Designing a minibinder against a cyanobacterial nucleotidyltransferase

The surface covered by the binder was made of helices, strands and loops, with an aromatic patch, a cluster of aspartates and a stretch of mixed polar and nonpolar residues. It belonged to a putative nucleotidyltransferase from Cyanophyceae, possibly a single domain of that protein. All structures and effects on binding described here were computed, not measured.

Target sequence: MNSYKATARRRKQSAIAQTEKRWQQAQIIAQQASNFLRQEYGEIQVILFGSSTQRDRFHLHSDIDLAIKGLPPEHFFKVVAQLQDLSPEFQVDLVQLEYCQNSLHQLILEEGKPL

Starting binder, 73 residues: MDKEKEEILKELIKEYRDVIKKITREFAKVIRKFSGSMSPSERDEYFSKQYKKFLKMKEFANEMFDEIEEALR

The two are predicted to dock like this:
């Protein structure tokens, strides 16, 4: 009877440890993405937002959500592909601040972490 | 704003993000697949053309979600 409860607790502790490792990887990859984009496109703003900015909201399947301002729009899909190649272990999403829905724009500015 | 409206708005923003993420990923997959056989100049023109289509679709979705959100406020 109680063995299944002990197994469930061990799974939960293991998931917490895996989530912490993935959280740390997400921070590193997000900074690497920002550094790459600034090197390639000069003076642009890159902002990390979503669950990857707050450890207590982060989970094993969280995306890396990036917002960008100042990217020439014709490069958008090229950059999306480049960011996905940077880390195949994460879904990296890209939002252009110039063309995003109003409430999302305000959320990014309020809760985002500039990189 | 009351708690019920706040929760509806949070769900709407989440649904918007999920829709835009899925559309962006599918476009990126198709563009990468088709562009693999193109010369660099063909790729740049192709990317620019596909981005213009994508932007029109995104602007339409943004307007719809903005209108829904304003109606809830």
């Amino acid at each position: 009877m109680n063995s299944y409860k002990a197994t469930a607790r061990r799974r939960k502790q293991s998931a917490i440890a895996q989530t912490e490792k993935r959280w740390q990887q997400a921070q590193i990859i997000a900074q690497q993405a920002s550094n790459f984009l600034r090197q390639e496109y000069g003076e642009i703003q890159v902002i990390l937002f979503g669950s990857s900015t707050q450890r207590d909201r982060f989970h094993l399947h969280s995306d890396i959500d990036l917002a960008i301002k100042g990217l020439p729009p014709e490069h958008f899909f090229k950059v999306v592909a480049q960011l996905q190649d940077l880390s195949p272990e994460f879904q990296v999403d890209l939002v252009q601040l110039e063309y995003c829905q109003n409430s999302l724009h305000q959320l990014i500015l309020e809760e985002g972490k500039p990189l | 704003m009351d708690k019920e409206k706040e929760e509806i708005l949070k769900e709407l923003i989440k649904e918007y993000r999920d829709v835009i993420k899925k559309i962006t990923r599918e476009f990126a997959k198709v563009i990468r697949k088709f562009s693999g056989s193109m010369s660099p100049s063909e790729r740049d023109e192709y990317f620019s053309k596909q981005y213009k289509k994508f932007l029109k679709m995104k602007e339409f979705a943004n307007e719809m979600f903005d209108e829904i959100e304003e109606a809830l406020r």

The binder met the target with two helices. Both contributed side chains around target F76 and F77, while K21 on the first faced the target aspartates D63, D65 and D93. Each variant was made from the working design, the best one so far, and compared with it. All substitutions were in the binder.

The first variant was R25F/Y51F. On the first helix, R25 had formed a salt bridge with target D93. On the second, Y51 had rested against target P73, F76, F77 and Q96, hydrogen bonding to Q96. Predicted binding was reduced, and the starting design was retained. F25 only grazed target Q84, while F51 kept the ring contacts and added Y99 but had no hydroxyl to offer Q96. Either lost polar interaction could have been responsible.

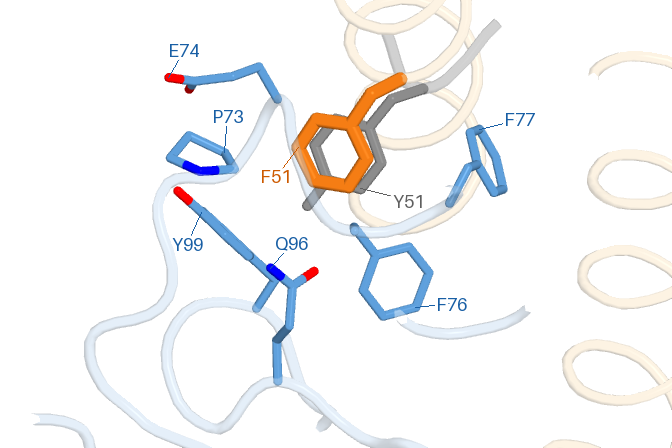
Y51F beside target F76, F77 and Q96, with the old side chain in gray, the new one in orange and target residues in blue. Throughout, dashed lines are the polar contacts of just the one model drawn; the description keeps to bonds found in a majority of the models.

D44Q changed a second-helix residue that had no consistent contact with the target. It improved predicted binding and entered the working design. Q44 just brushed target E74; elsewhere, binder R17 reached target F49 and binder K58 gained a hydrogen bond to Q96. Removing a negative charge near a glutamate may have relieved repulsion.

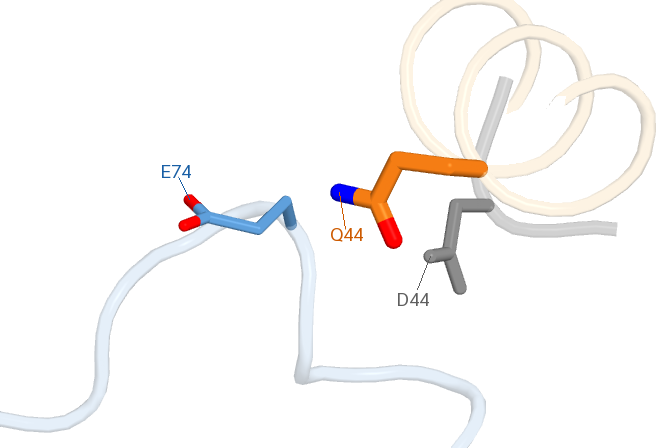
D44Q near target E74.

In A28L/E69I, the first-helix alanine had been touching target F77, and the second-helix glutamate had hydrogen bonded to Q101 and S103. Predicted binding improved, so both substitutions were carried forward. L28 settled against target A81, I69 only skimmed the glutamate's former partners, and binder R25 lost its salt bridges. The larger leucine plausibly covered the target helix better, although its contribution was not isolated.

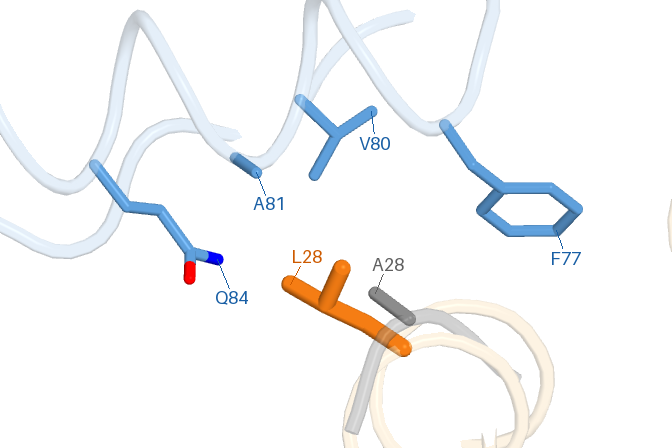
A28L alongside target F77, V80, A81 and Q84.

L28M/N62W replaced that leucine, which lay against target A81, and a second-helix asparagine that touched Q101 and hydrogen bonded to the backbone of Y99. With predicted binding reduced, the pair was dropped. M28 spread over target F77, V80 and A81, and W62 over Y99, C100 and Q101. However, the asparagine's hydrogen bond disappeared, as did those from binder Y16 to Q101 and K58 to Q96, with K58 turning to the Y99 backbone. The bulky tryptophan may have disturbed this polar network.

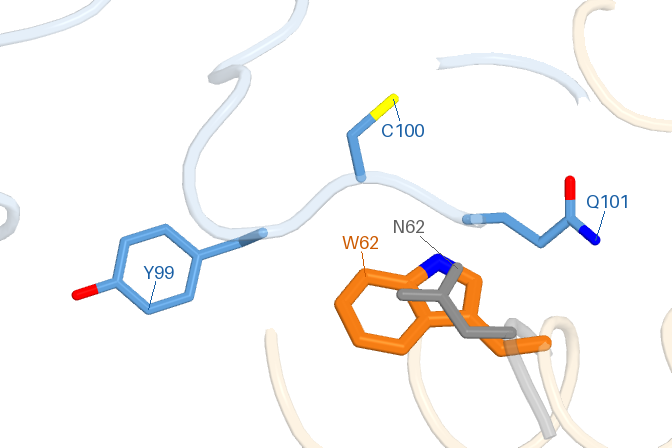
N62W beside target Y99, C100 and Q101.

K10R/R17H altered the first helix, where K10 had no lasting target partner and R17 touched L104 and formed a salt bridge with D65. This variant improved predicted binding and became the working design. R10 paired with target E111, despite lying near the like-charged R57. H17 fitted against F49, D65 and L104, and binder R25 recovered its bridges to D63 and D93. The new ion pairs, the fit of the histidine ring, or both may have helped.

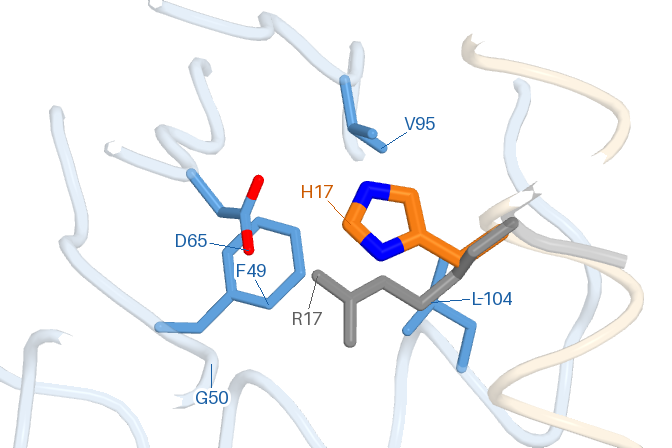
R17H among target F49, D65, V95 and L104.

Next came Y16R/F54G. Y16, on the first helix, had leaned on target Q101 and L104 and hydrogen bonded to the Q101 backbone, while F54, on the second, had met F76 and F77. Predicted binding was greatly reduced, and neither substitution was kept. R16 hydrogen bonded to Q101 and S103 but left L104, and G54 had no stable contact. Losing both rings probably cost nonpolar burial, and glycine also tends to destabilize a helix.

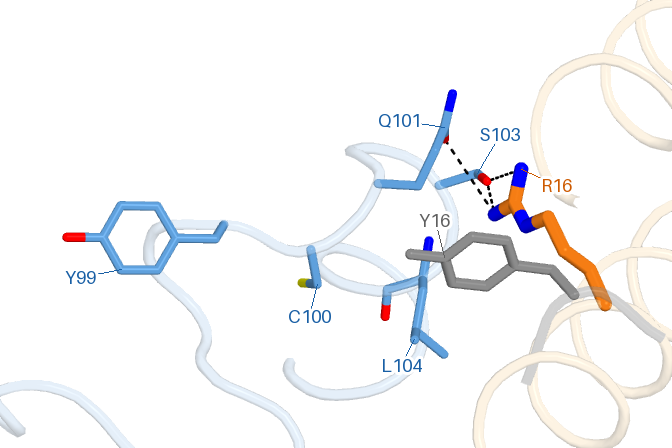
Y16R near target Q101, S103 and L104.

H17T replaced the histidine lying against target F49, D65 and L104. This substitution alone caused a large reduction in predicted binding and was discarded. T17 made no sustained contact, the binder shifted, and its R25 and R32 lost contacts with target D63 and A81, respectively. Threonine was probably too short for a site that both histidine and arginine could reach.

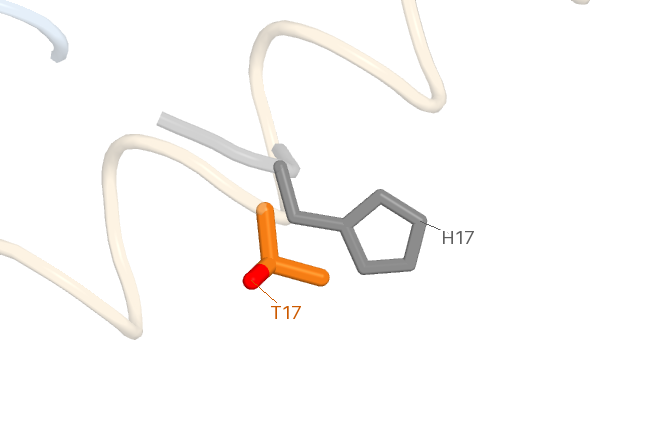
H17T, with the old binder laid onto the new pose and no target residue close enough to be drawn.

In R32K/F65Y, the first-helix arginine had touched target A81, hydrogen bonded to its backbone and paired with D85. F65, on the second helix, had only grazed Q101. Predicted binding was essentially unchanged, and the working design stood. K32 kept just a faint contact with A81, whereas Y65 lay more fully against Q101. Either the arginine's bonds mattered little or the tyrosine offset their loss.

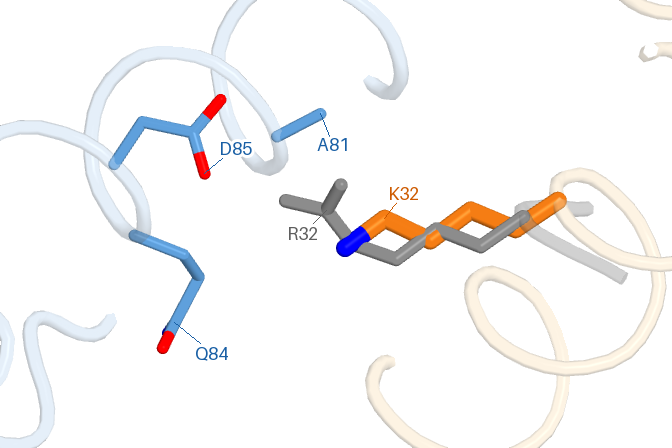
R32K near target A81, Q84 and D85.

I20H/F65Y combined the same replacement of F65, at the edge of target Q101, with one at a first-helix isoleucine that had no regular target contact. The variant left predicted binding about the same and was not adopted. H20 reached target V95 and Y65 again met Q101, but binder Y16 lost its hydrogen bond and K58 left Y99. The gains and losses may have balanced.

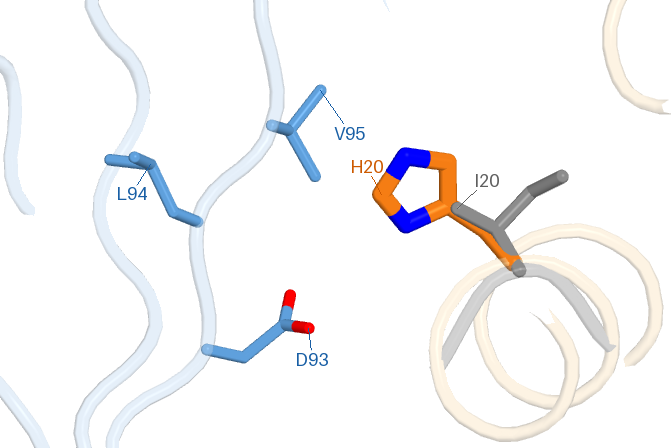
I20H beside target D93, L94 and V95.

D66S shortened a second-helix residue that hydrogen bonded to target Q101. Predicted binding hardly changed, so the aspartate stayed. S66 also bonded to Q101, suggesting that a small polar group served here as well as a charged one.

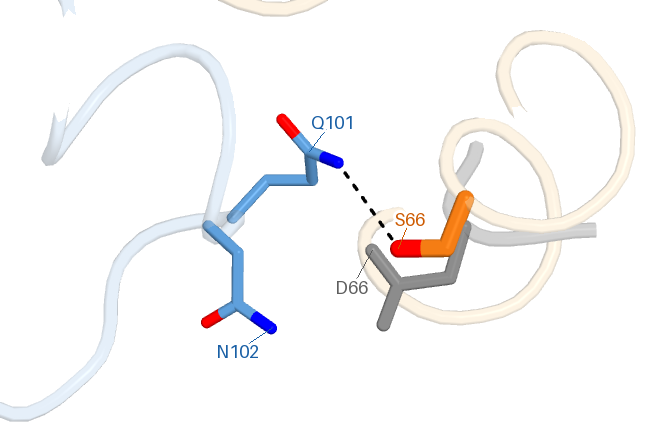
D66S near target Q101 and N102.

Y51N/F65I replaced the tyrosine that covered target P73, F76 and F77 and bonded to Q96, along with the phenylalanine that skimmed Q101. Predicted binding was sharply reduced, and the variant was set aside. N51 still touched F76 and F77 and hydrogen bonded to the backbones of E74 and F77, but it lost P73 and Q96. I65 met Q101, while binder Y16 and H17 lost contacts. A small amide was probably a poor substitute for the ring, though I65 may have shared in the loss.

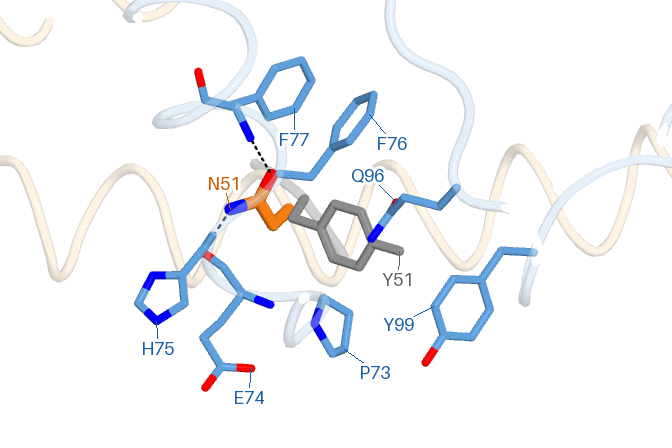
Y51N among target P73, E74, F76, F77 and Q96.

Y51A removed the same ring from target P73, F76, F77 and Q96 with no accompanying substitution. It reduced predicted binding, and the tyrosine was retained. A51 scarcely reached F77, and binder K58 lost both Q96 and Y99. The tyrosine therefore appeared to matter in its own right. All three replacements had lost its bond to Q96, consistent with a role for the hydroxyl as well as the ring.

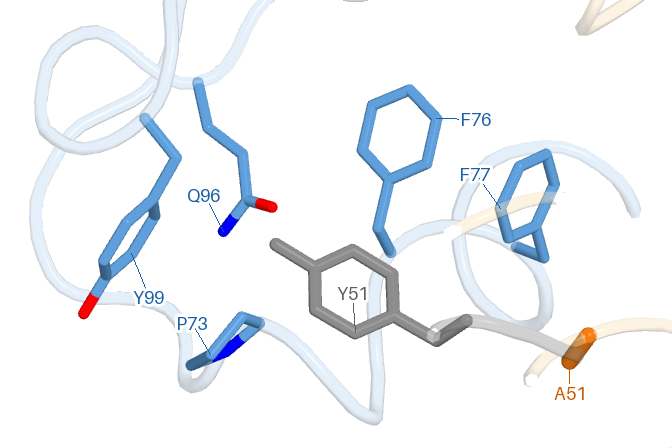
Y51A facing target P73, F76, F77, Q96 and Y99.

I31E/K58N changed one residue on each helix: I31 had rested on target F77, and K58 had touched Y99 and hydrogen bonded to Q96. Predicted binding was greatly reduced, and the working design was kept. The variant could not be placed reliably on the target, so its contacts were unknown. A charge beside F77 could have been costly, and asparagine may have been too short to reach Q96.

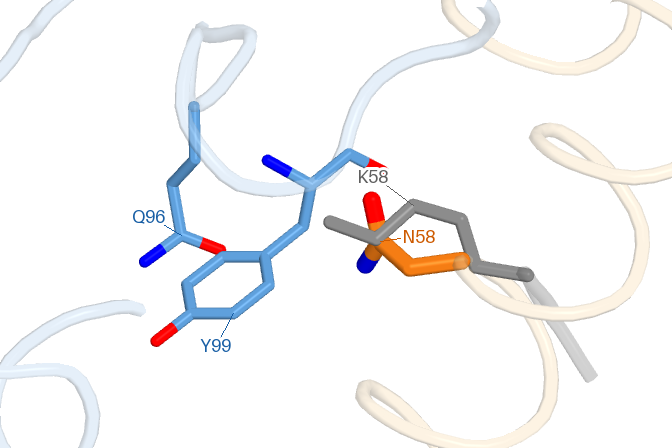
K58N near target Q96 and Y99, with the variant laid onto the earlier design's pose.

I13V/R32M lay on the first helix, where I13 had contacted target S103, L104 and L107, and R32 had engaged A81 and D85. The pair reduced predicted binding and was not carried forward. V13 no longer reached L107, and M32 had no persistent partner. Since K32 had also given up the salt bridge without an evident penalty, the shorter valine was a plausible cause, but neither substitution was tested alone.

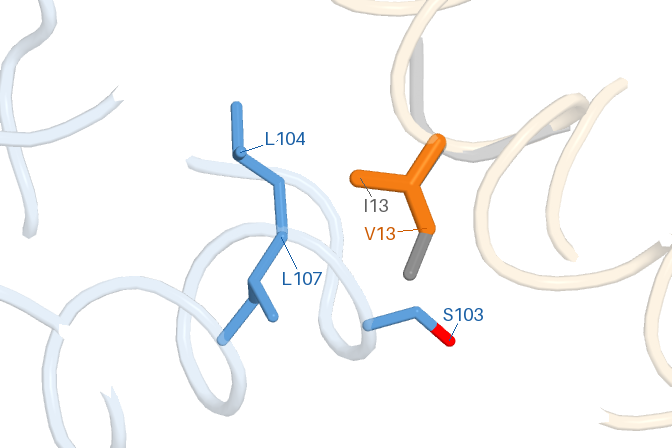
I13V against target S103, L104 and L107.

R25E/L28M reversed the charge of the arginine paired with target D63 and D93 and replaced the leucine lying on V80 and A81. Predicted binding was about unchanged, leaving the working design in place. E25 hydrogen bonded to target Q91 and M28 added F77, while binder T24 lost F76 and V80. The salt bridges of R25 thus seemed replaceable, at least in this combination.

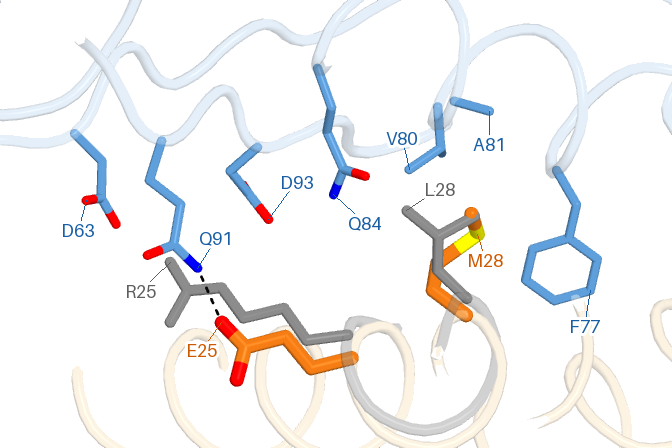
L28M and R25E near target D63, F77, V80, A81, Q91 and D93.

S48A changed a second-helix serine that had no steady partner in the working design. There was no appreciable change in predicted binding, and the serine remained. A48 likewise stayed clear of the target, which probably explained the indifference.

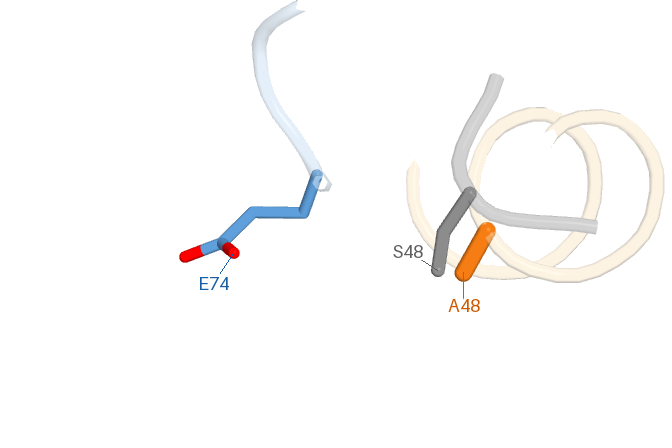
S48A near target E74.

The best design overall carried K10R/R17H/A28L/D44Q/E69I. Its predicted binding was greatly improved over the start, and its interface was modelled with confidence.

Final binder: MDKEKEEILRELIKEYHDVIKKITREFLKVIRKFSGSMSPSERQEYFSKQYKKFLKMKEFANEMFDEIIEALR

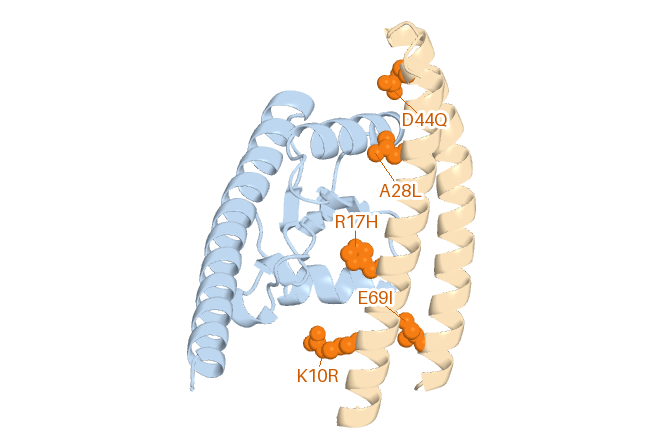
The final complex, with the target in pale blue, the binder in pale orange and the side chains that differ from the start as orange spheres.

The predictions favored a binder that covered target F76 and F77 with aromatic and nonpolar side chains, including F27, I31, F54 and especially Y51, which also bonded to Q96. They favored histidine at binder position 17 against target F49, D65 and L104, and a neutral glutamine over aspartate at 44, near E74. These two single-substitution results and the one at position 51 were the clearest evidence.

Paired substitutions gave weaker support for arginine at binder position 10, isoleucine at 13, tyrosine at 16, leucine or methionine at 28, and the polar K58 and N62 along target Q96 to Q101. Binder K21 faced the aspartate cluster but was never varied. Positions 48 and 66 tolerated small replacements, and the salt bridges at 25 and 32 could be lost in some combinations. The predictions disfavored short side chains at 17 and 51 and, less certainly, glycine at 54, a negative charge at 31 and tryptophan at 62.